# Shaping an antibody against a Weeksellaceae peptidase

Our target is a peptidase from the Weeksellaceae, or possibly one domain of it.

Target sequence: MSTHLYIATAKKQYGKLAKGMFVEITIRNASRPPTQKEVLEAINEKYGDKTAVNGLSLSNFDIAKQ

Our binder is an antibody Fv, numbered sequentially along each chain.

Starting sequences: VH: EVKLLESGGGLVQPGGSLKLSCAASGFTFSNYWMNWVRQAPGKGLEWIGEISPNKSLINYTPSLKDKFIISRDNAKNTLYLQMIKVRSEDTALYYCVRTDNDDHSFVSWGQGTLVTVSA VL: QAVVTQESALTTSPGETVTLTCRSSTGAVTEQNLANWVQEKPDHLFTGLIGGTINRVPGVPARFSGSLIGDKAALTITGAQTEDEAIYFCALAIDDPYVFGGGTKLTVL

Predicted complex (target, then binder):
């Protein structure tokens, strides 16, 4: 079984999302980067509902593989 | 309307180098993951690699990692594929492909540019 | 290393329902593998159909649907039409971000 860890870090403020807010996203049994849905859901789980709102693009995040 | 136009293909000798370009229009290029895919004559598709919107992450098919360099120029709305020490098996149509960020669907395809590796 | 396997050819008739499958050598296909379906028509005309296993690309006819069936990703064409005669590729995110299958040639007679 393969496990891949990514960190998505916000590049700038956007509503409740502050620059530097980050999430760890684990992708299991696939060697792909996270989708936009996965990043936004992880942000809202960590920092509270509606922190990442509709219209927030992955281009607003630096995504790094660990 | 989304358009992807590949260029830079042509005849190249084994061991040579070639840099392919893909001009993008009709969408905000800097917001999207971009991909290269190839199809050798009479064969199926082979995913080459992808590059993130801000270039922070570039992934390749492992067996192709040392053969290609993917880059992008967001100011010029252009995706690039640098081919290194080409061999005859690199003869193929090379396609520029945009993926949707939400579900990674291969939503937009260019017409391809033909690379022919021949002595 | 990872191999994605599709039926090499299938034959159907206009109005029939046909299902194409996509299998991974590494294990069961799940929603994590983000199954993609792409149609190839002559001459090398590629159209994205499905991504994220179930999400129809805008503009793709409703007769195309994606699903998981058992351990495989599936593309179902409900009410096949003669213009659906094409080669269908699936792609799965497994050991690489994407591995394409060999393609299924669908004939509509």
């Amino acid at each position: 079984m393969s496990t891949h860890l990514y960190i998505a870090t916000a590049k700038k403020q956007y509503g409740k999302l502050a620059k530097g807010m980050f999430v760890e996203i684990t992708i299991r049994n696939a060697s792909r980067p996270p989708t936009q849905k996965e990043v936004l859901e992880a942000i809202n789980e960590k920092y509270g509902d509606k922190t990442a709102v509709n219209g927030l693009s992955l281009s607003n995040f630096d995504i790094a593989k660990q | 309307e989304v358009k992807l136009l590949e260029s830079g293909g042509g005849l190249v000798q084994p061991g040579g180098s070639l840099k392919l370009s893909c001009a993008a229009s009709g969408f905000t290029f800097s917001n999207y993951w971009m991909n290269w895919v190839r199809q050798a004559p009479g064969k199926g598709l082979e995913w080459i690699g992808e590059i993130s919107p801000n270039k922070s992450l570039i992934n390749y098919t492992p067996s192709l990692k040392d053969k290609f360099i993917i880059s992008r120029d967001n100011a010029k709305n252009t995706l690039y594929l640098q081919m290194i020490k080409v061999r005859s098996e690199d003869t193929a149509l090379y396609y520029c492909v945009r993926t949707d960020n939400d579900d990674h669907s291969f939503v937009s395809w260019g017409q391809g540019t033909l690379v022919t590796v021949s002595a | 290393q990872a191999v994605v396997t599709q039926e090499s050819a299938l034959t159907t008739s206009p109005g029939e329902t046909v299902t194409l499958t996509c299998r991974s050598s590494t294990g069961a296909v799940t929603e994590q593998n983000l199954a993609n379906w792409v149609q190839e028509k002559p001459d090398h005309l590629f159209t994205g159909l499905i991504g994220g296993t179930i999400n129809r690309v805008p503009g793709v006819p409703a007769r195309f649907s994606g699903s998981l069936i058992g351990d495989k990703a599936a593309l179902t064409i409900t009410g096949a039409q003669t213009e659906d005669e094409a080669i269908y590729f699936c792609a799965l995110a497994i050991d690489d971000p994407y591995v394409f299958g060999g393609g299924t040639k669908l004939t509509v007679l």

The site centres on a target loop running from Asn29 to Thr35, just before a helix that begins at Gln36. Nearby lie helical Leu58 and Ser59, strands carrying Tyr6 and Asp62 through Lys65, and the N-terminus.

Every structure and binding change we discuss is computed rather than measured. Each candidate is compared with the baseline, our best design so far.

## The target loop and its flanks

We begin with light-chain Asn33Asp/Asp96Phe, which appears to compromise predicted binding. Light-chain Asn33 hydrogen-bonds to the backbone of target Asn29, while Asp96 only grazes target Ser31. Aspartate lacks asparagine's side-chain donor, which may matter, but the candidate has no reliable pose to check.

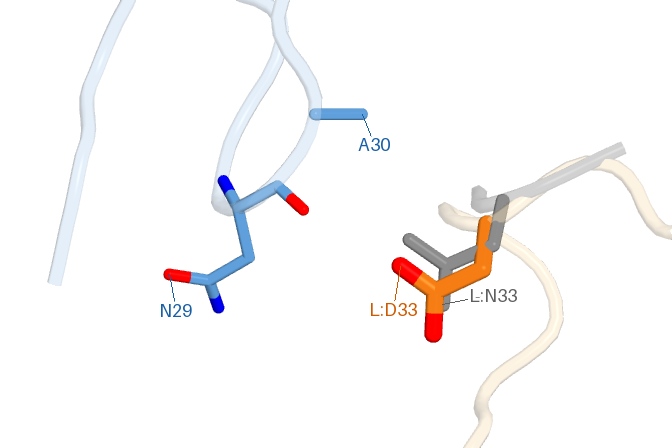
Light-chain Asn33Asp, overlaid on the earlier pose beside Asn29 and Ala30, with the old side chain gray, the new one orange and target residues blue. In every panel, a dashed line is a polar contact in that particular model; the text follows the consensus of the predictions, so the two can differ.

For heavy-chain Asn54Phe with light-chain Asn33Ser, the computed outcome is strongly negative. Phenylalanine cannot keep the hydrogen bond from heavy-chain Asn54 to target Asp62, and serine may be too short to reach target Asn29. With the pose uncertain, we cannot divide the blame.

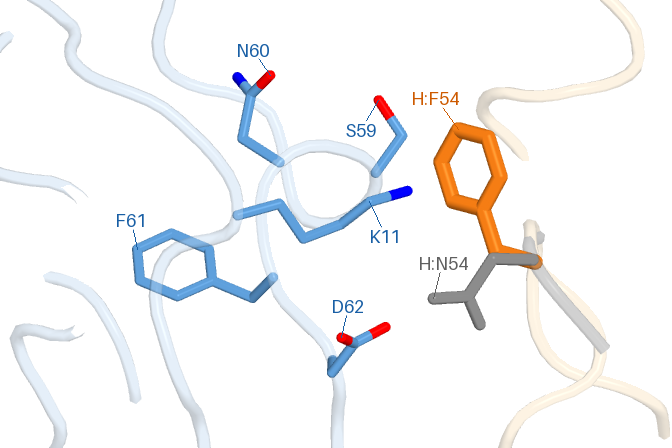
Heavy-chain Asn54Phe, overlaid on the earlier pose near target Lys11, Ser59 and Asp62.

Modelling places light-chain Pro97Gly above the baseline, so we carry it forward. Neither residue does more than brush the target loop. However, light-chain Asp95 gains hydrogen bonds to target Ser2 and the Ala30 backbone, while heavy-chain Glu50 loses its packing on target Pro33. Glycine's flexibility plausibly lets CDR-L3 settle differently.

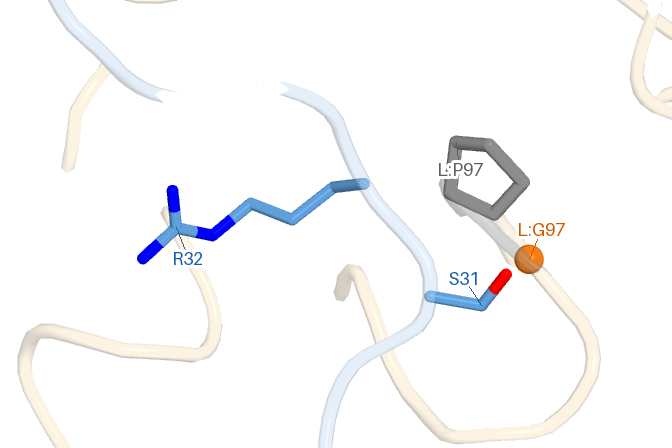
Light-chain Pro97Gly beside target Ser31 and Arg32.

Heavy-chain Asn31Ser/Asn101Thr is predicted to weaken binding. Thr101 packs against target Leu58, where asparagine made only glancing contact. But the shorter Ser31 mostly withdraws from target Ser59, and heavy-chain Asn54 loses its bond to target Asp62. These losses may outweigh the gain.

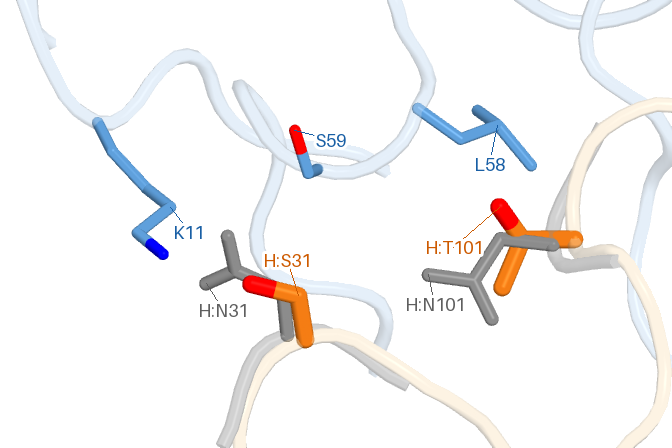
Heavy-chain Asn31Ser/Asn101Thr with target Lys11, Leu58 and Ser59.

Heavy-chain Asp102Ser with light-chain Ala93Asp comes out sharply negative for computed binding. In the baseline, Asp102 packs on target Gln36 and shares a backbone hydrogen bond with it, and Ala93 rests against target Arg32. An aspartate near arginine sounds attractive, but there may be no room for it. No dependable pose emerges to tell us.

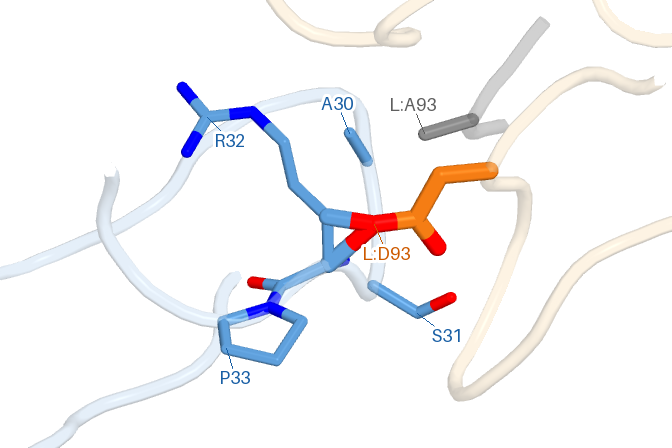
Light-chain Ala93Asp beside target Ala30 through Pro33.

Heavy-chain Ser56Arg with light-chain Leu34Tyr falls far below the baseline in the predictions. Ser56 has only a faint contact with target Ile63, whereas Leu34 packs against target Arg32 and Thr35. Both replacements are larger, so crowding is possible, though the pose is unresolved.

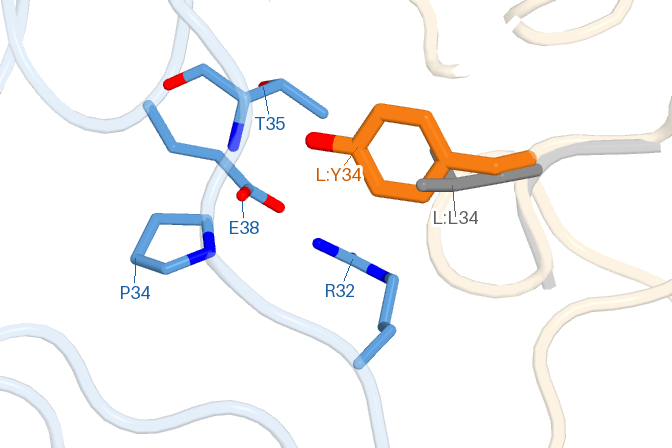
Light-chain Leu34Tyr, overlaid on the earlier pose near target Arg32, Pro34, Thr35 and Glu38.

Heavy-chain His104Asn appears to compromise predicted binding severely. The histidine hydrogen-bonds to the backbone of target Pro33 and Pro34 and packs on Pro33 and Thr35. This single mutation leaves no convincing pose, suggesting that a smaller amide cannot replace a ring that supplies both polarity and packing surface.

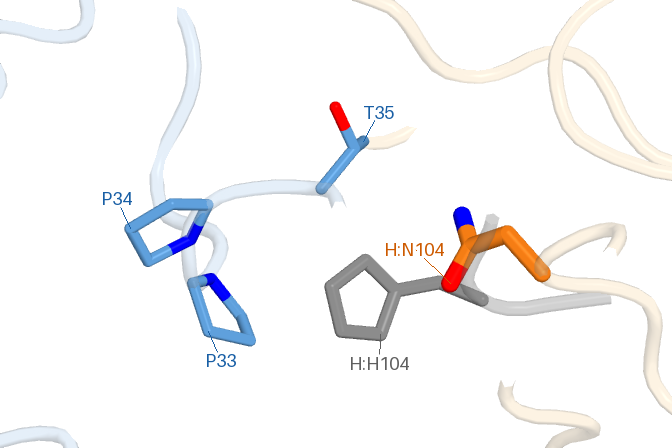
Heavy-chain His104Asn, overlaid on the earlier pose beside target Pro33, Pro34 and Thr35.

## Around Arg32 and Gln36

For light-chain Gln32Asp/Ile94Leu, the computed outcome is positive, and this becomes our baseline. Both positions keep their backbone bonds to the target loop. Asp32 turns a side-chain hydrogen bond with target Arg32 into a salt bridge, despite sitting near negatively charged target Glu38. Light-chain Asp95 trades its Ala30 bond for packing on target Met1 and Ser2, and heavy-chain Leu57 packs on target Tyr6. The charge pairing is an appealing explanation, but neither mutation is tested alone.

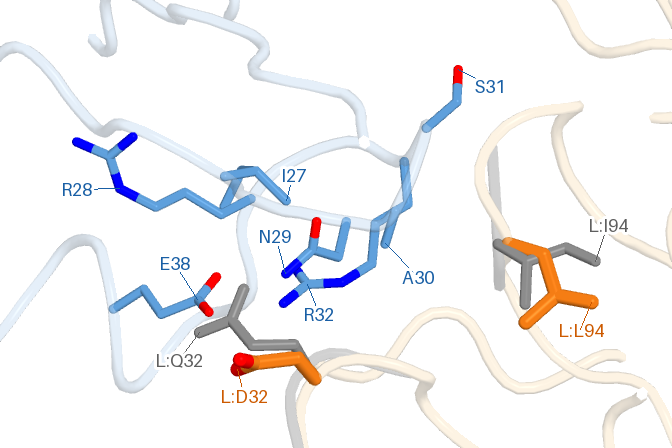
Light-chain Gln32Asp/Ile94Leu with target Ile27 through Arg32 and Glu38.

Modelling puts heavy-chain Asp102Ile with light-chain Ile54Ser about level with the baseline, which stays. Ile102 gives up aspartate's hydrogen bonds to target Gln36, Ser57 and Leu58, while heavy-chain Asn101 picks up a backbone bond to Gln36 and packing on Leu58. The changes may cancel. Light-chain position 54 has no lasting target contact either way.

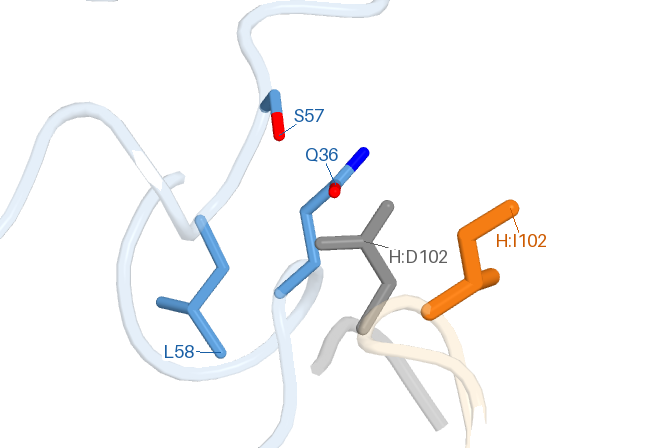
Heavy-chain Asp102Ile with target Gln36, Ser57 and Leu58.

Light-chain Asp32Trp/Leu34Lys is expected to weaken binding greatly. Tryptophan cannot form the salt bridge with target Arg32, and lysine puts a positive charge where leucine packed against that arginine. Either could be responsible, and there is no trustworthy pose.

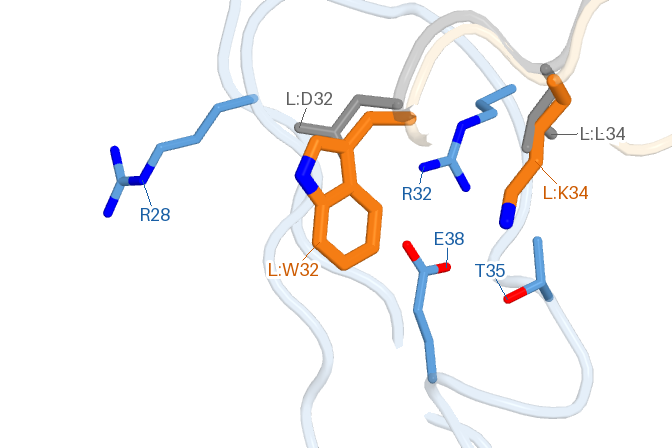
Light-chain Asp32Trp/Leu34Lys, overlaid on the earlier pose near target Arg28, Arg32, Thr35 and Glu38.

Heavy-chain Asn101Phe/His104Ile is also strongly negative for computed binding, again without a settled pose. Phenylalanine adds bulk where Asn101 skims target Pro34, Leu58 and Ser59. Isoleucine cannot make histidine's hydrogen bonds to the target backbone, which fits the idea that position 104 needs a polar ring.

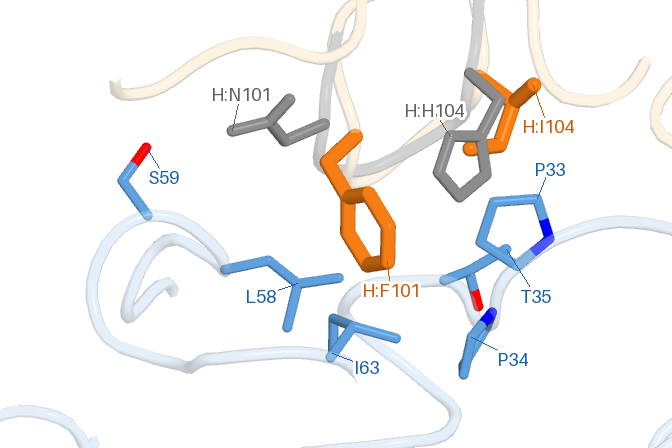
Heavy-chain Asn101Phe/His104Ile, overlaid on the earlier pose near target Pro33 through Thr35, Leu58, Ser59 and Ile63.

The predictions place light-chain Ala93Gly far below the baseline. Removing one methyl group removes this position's packing on target Arg32, and light-chain Asp95 stops packing on target Met1 and Ser2. Recall that aspartate here also fared badly, in a pair. Alanine may be just the size for this space.

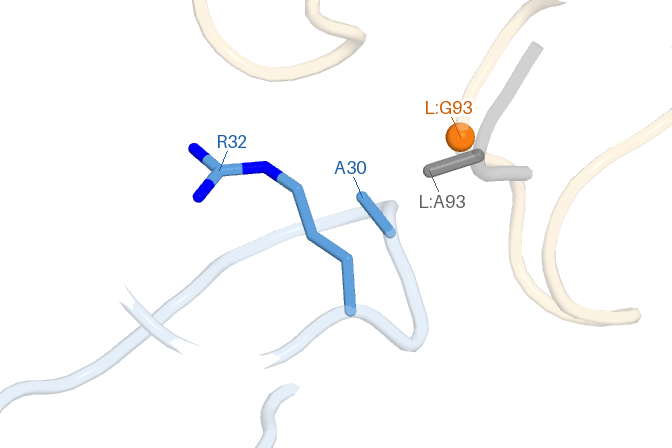
Light-chain Ala93Gly with target Ala30 and Arg32.

Heavy-chain Asp102Ile with light-chain Val57Phe appears to boost predicted binding, and we adopt both. Ile102 keeps only the backbone bond to target Gln36, while heavy-chain Asn31 and Asn101 gain packing on target Ser59 and Leu58, respectively. Light-chain position 57 makes no steady target contact before or after. The contacts do not explain why this pairing surpasses the earlier one containing Ile102.

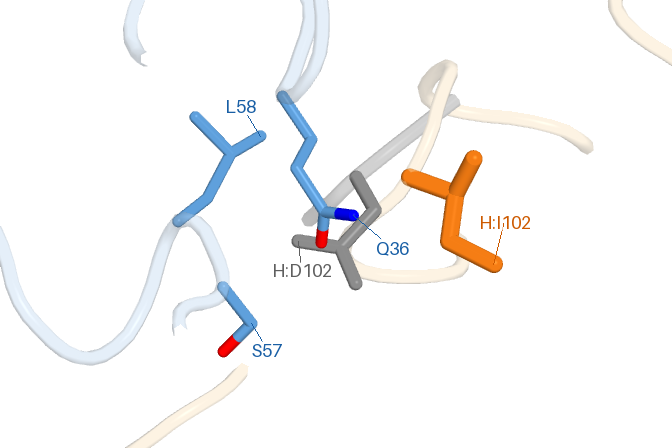
Heavy-chain Asp102Ile beside target Gln36, Ser57 and Leu58.

Now take light-chain Leu34Tyr by itself: the computed outcome is strongly negative. Tyrosine packs on target Arg32 and Thr35 just as leucine does, so the contacts offer no explanation. Still, every candidate replacing this leucine has fared badly, suggesting that its compact, nonpolar shape matters.

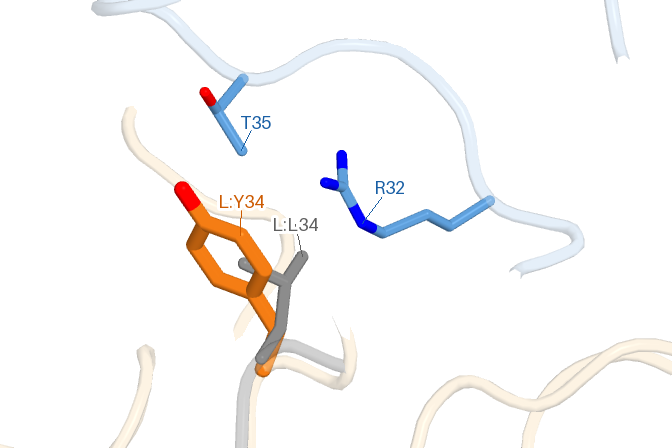
Light-chain Leu34Tyr with target Arg32 and Thr35.

## The strands, the N-terminus and the helices

Modelling ranks heavy-chain Leu57Phe with light-chain Asp95Thr far below the baseline. Phe57 keeps target Tyr6 and Lys65 and reaches Pro33, but loses Ile63 and Ala64. Thr95 packs on target Asn29 without aspartate's hydrogen bonds to Met1 and Ser2. Either lost grip could account for the drop.

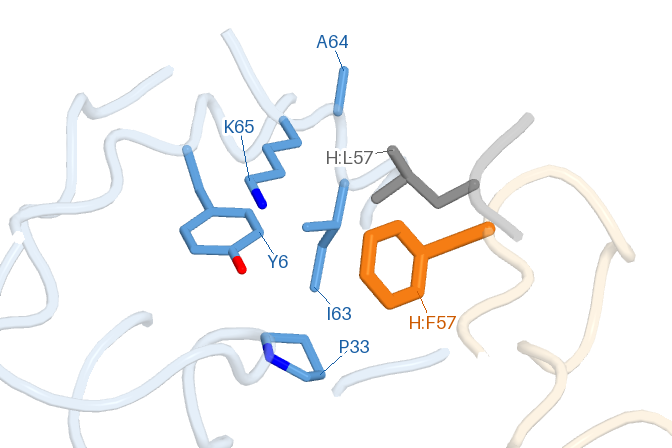
Heavy-chain Leu57Phe with target Tyr6, Pro33 and Ile63 through Lys65.

The reversion heavy-chain Ile102Asp is predicted to compromise binding greatly. Yet aspartate adds hydrogen bonds to target Gln36 and the Leu58 backbone, along with packing on Gln36. This isolates a preference for isoleucine in the current background. Perhaps the bonds do not repay the cost of stripping water from a charge: more contacts need not mean a better design.

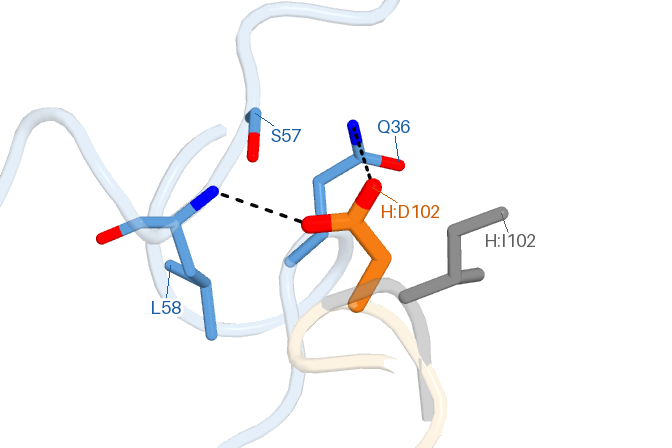
Heavy-chain Ile102Asp with target Gln36, Ser57 and Leu58.

For heavy-chain Asn31Asp with light-chain Ile54Ser, the computed outcome is positive, so both are carried forward. Asp31 packs on target Ser59 as asparagine did, and Ser54 has no steady contact. Heavy-chain Asn101 and Asp103 gain packing on target Ser59 and Thr35, respectively. A negative charge might suit nearby target Lys11, but no salt bridge appears and neither mutation is isolated.

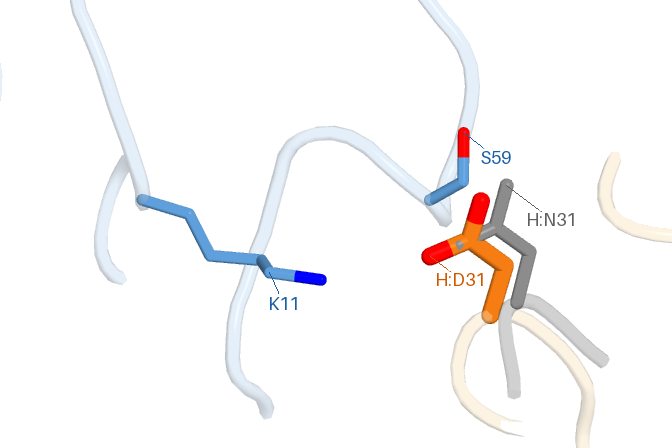
Heavy-chain Asn31Asp with target Lys11 and Ser59.

The predictions put light-chain Leu94Tyr/Tyr98Phe far below the baseline. Tyr94 retains the backbone bond to target Ser31, and Phe98 packs on target Arg32, which tyrosine only brushed. But the heavy chain loses packing on target Tyr6, Ser59 and Thr35, so a local gain may come with a poorer overall fit.

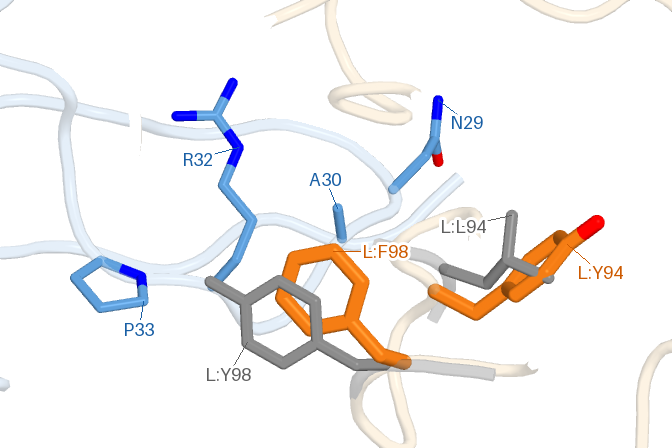
Light-chain Leu94Tyr/Tyr98Phe with target Asn29, Ala30, Arg32 and Pro33.

## The whole interface

Our best design carries heavy-chain Asn31Asp/Asp102Ile and light-chain Gln32Asp/Ile54Ser/Val57Phe/Ile94Leu/Pro97Gly. It is predicted to bind far better than the starting antibody, with a confidently modelled interface.

Final sequences: VH: EVKLLESGGGLVQPGGSLKLSCAASGFTFSDYWMNWVRQAPGKGLEWIGEISPNKSLINYTPSLKDKFIISRDNAKNTLYLQMIKVRSEDTALYYCVRTDNIDHSFVSWGQGTLVTVSA VL: QAVVTQESALTTSPGETVTLTCRSSTGAVTEDNLANWVQEKPDHLFTGLIGGTSNRFPGVPARFSGSLIGDKAALTITGAQTEDEAIYFCALALDDGYVFGGGTKLTVL

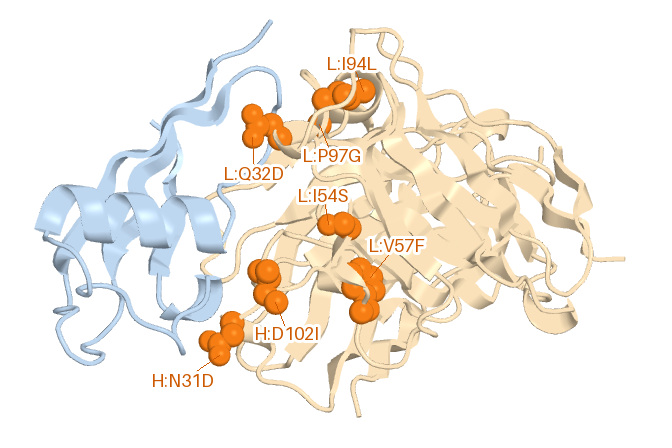
The final complex, with the target pale blue, the binder pale orange and side chains that differ from the start as orange spheres.

So what does this target want? The predictions favor a close fit around its loop. At target Arg32, that means light-chain Ala93 and Leu34 for compact packing, with Asp32 supplying an opposite charge. At target Pro33 and Pro34, it means the polar ring of heavy-chain His104, with heavy-chain Trp33 also packing on Pro33.

Backbone bonds join light-chain Leu94 to target Ser31 and heavy-chain Ile102 to target Gln36, where the final background favors isoleucine over aspartate. The predictions also favor flexible glycine at light-chain 97. At the edges, the favored design keeps light-chain Asp95 bonded to target Ser2, heavy-chain Leu57 on the strands, and heavy-chain Asp31 and Asn101 against target Ser59.

The clearest predicted warnings are against shrinking light-chain Ala93, swapping light-chain Leu34 for tyrosine, and removing the ring of heavy-chain His104. Adding aromatic bulk at contact positions also fares poorly, although most of that evidence comes from paired mutations.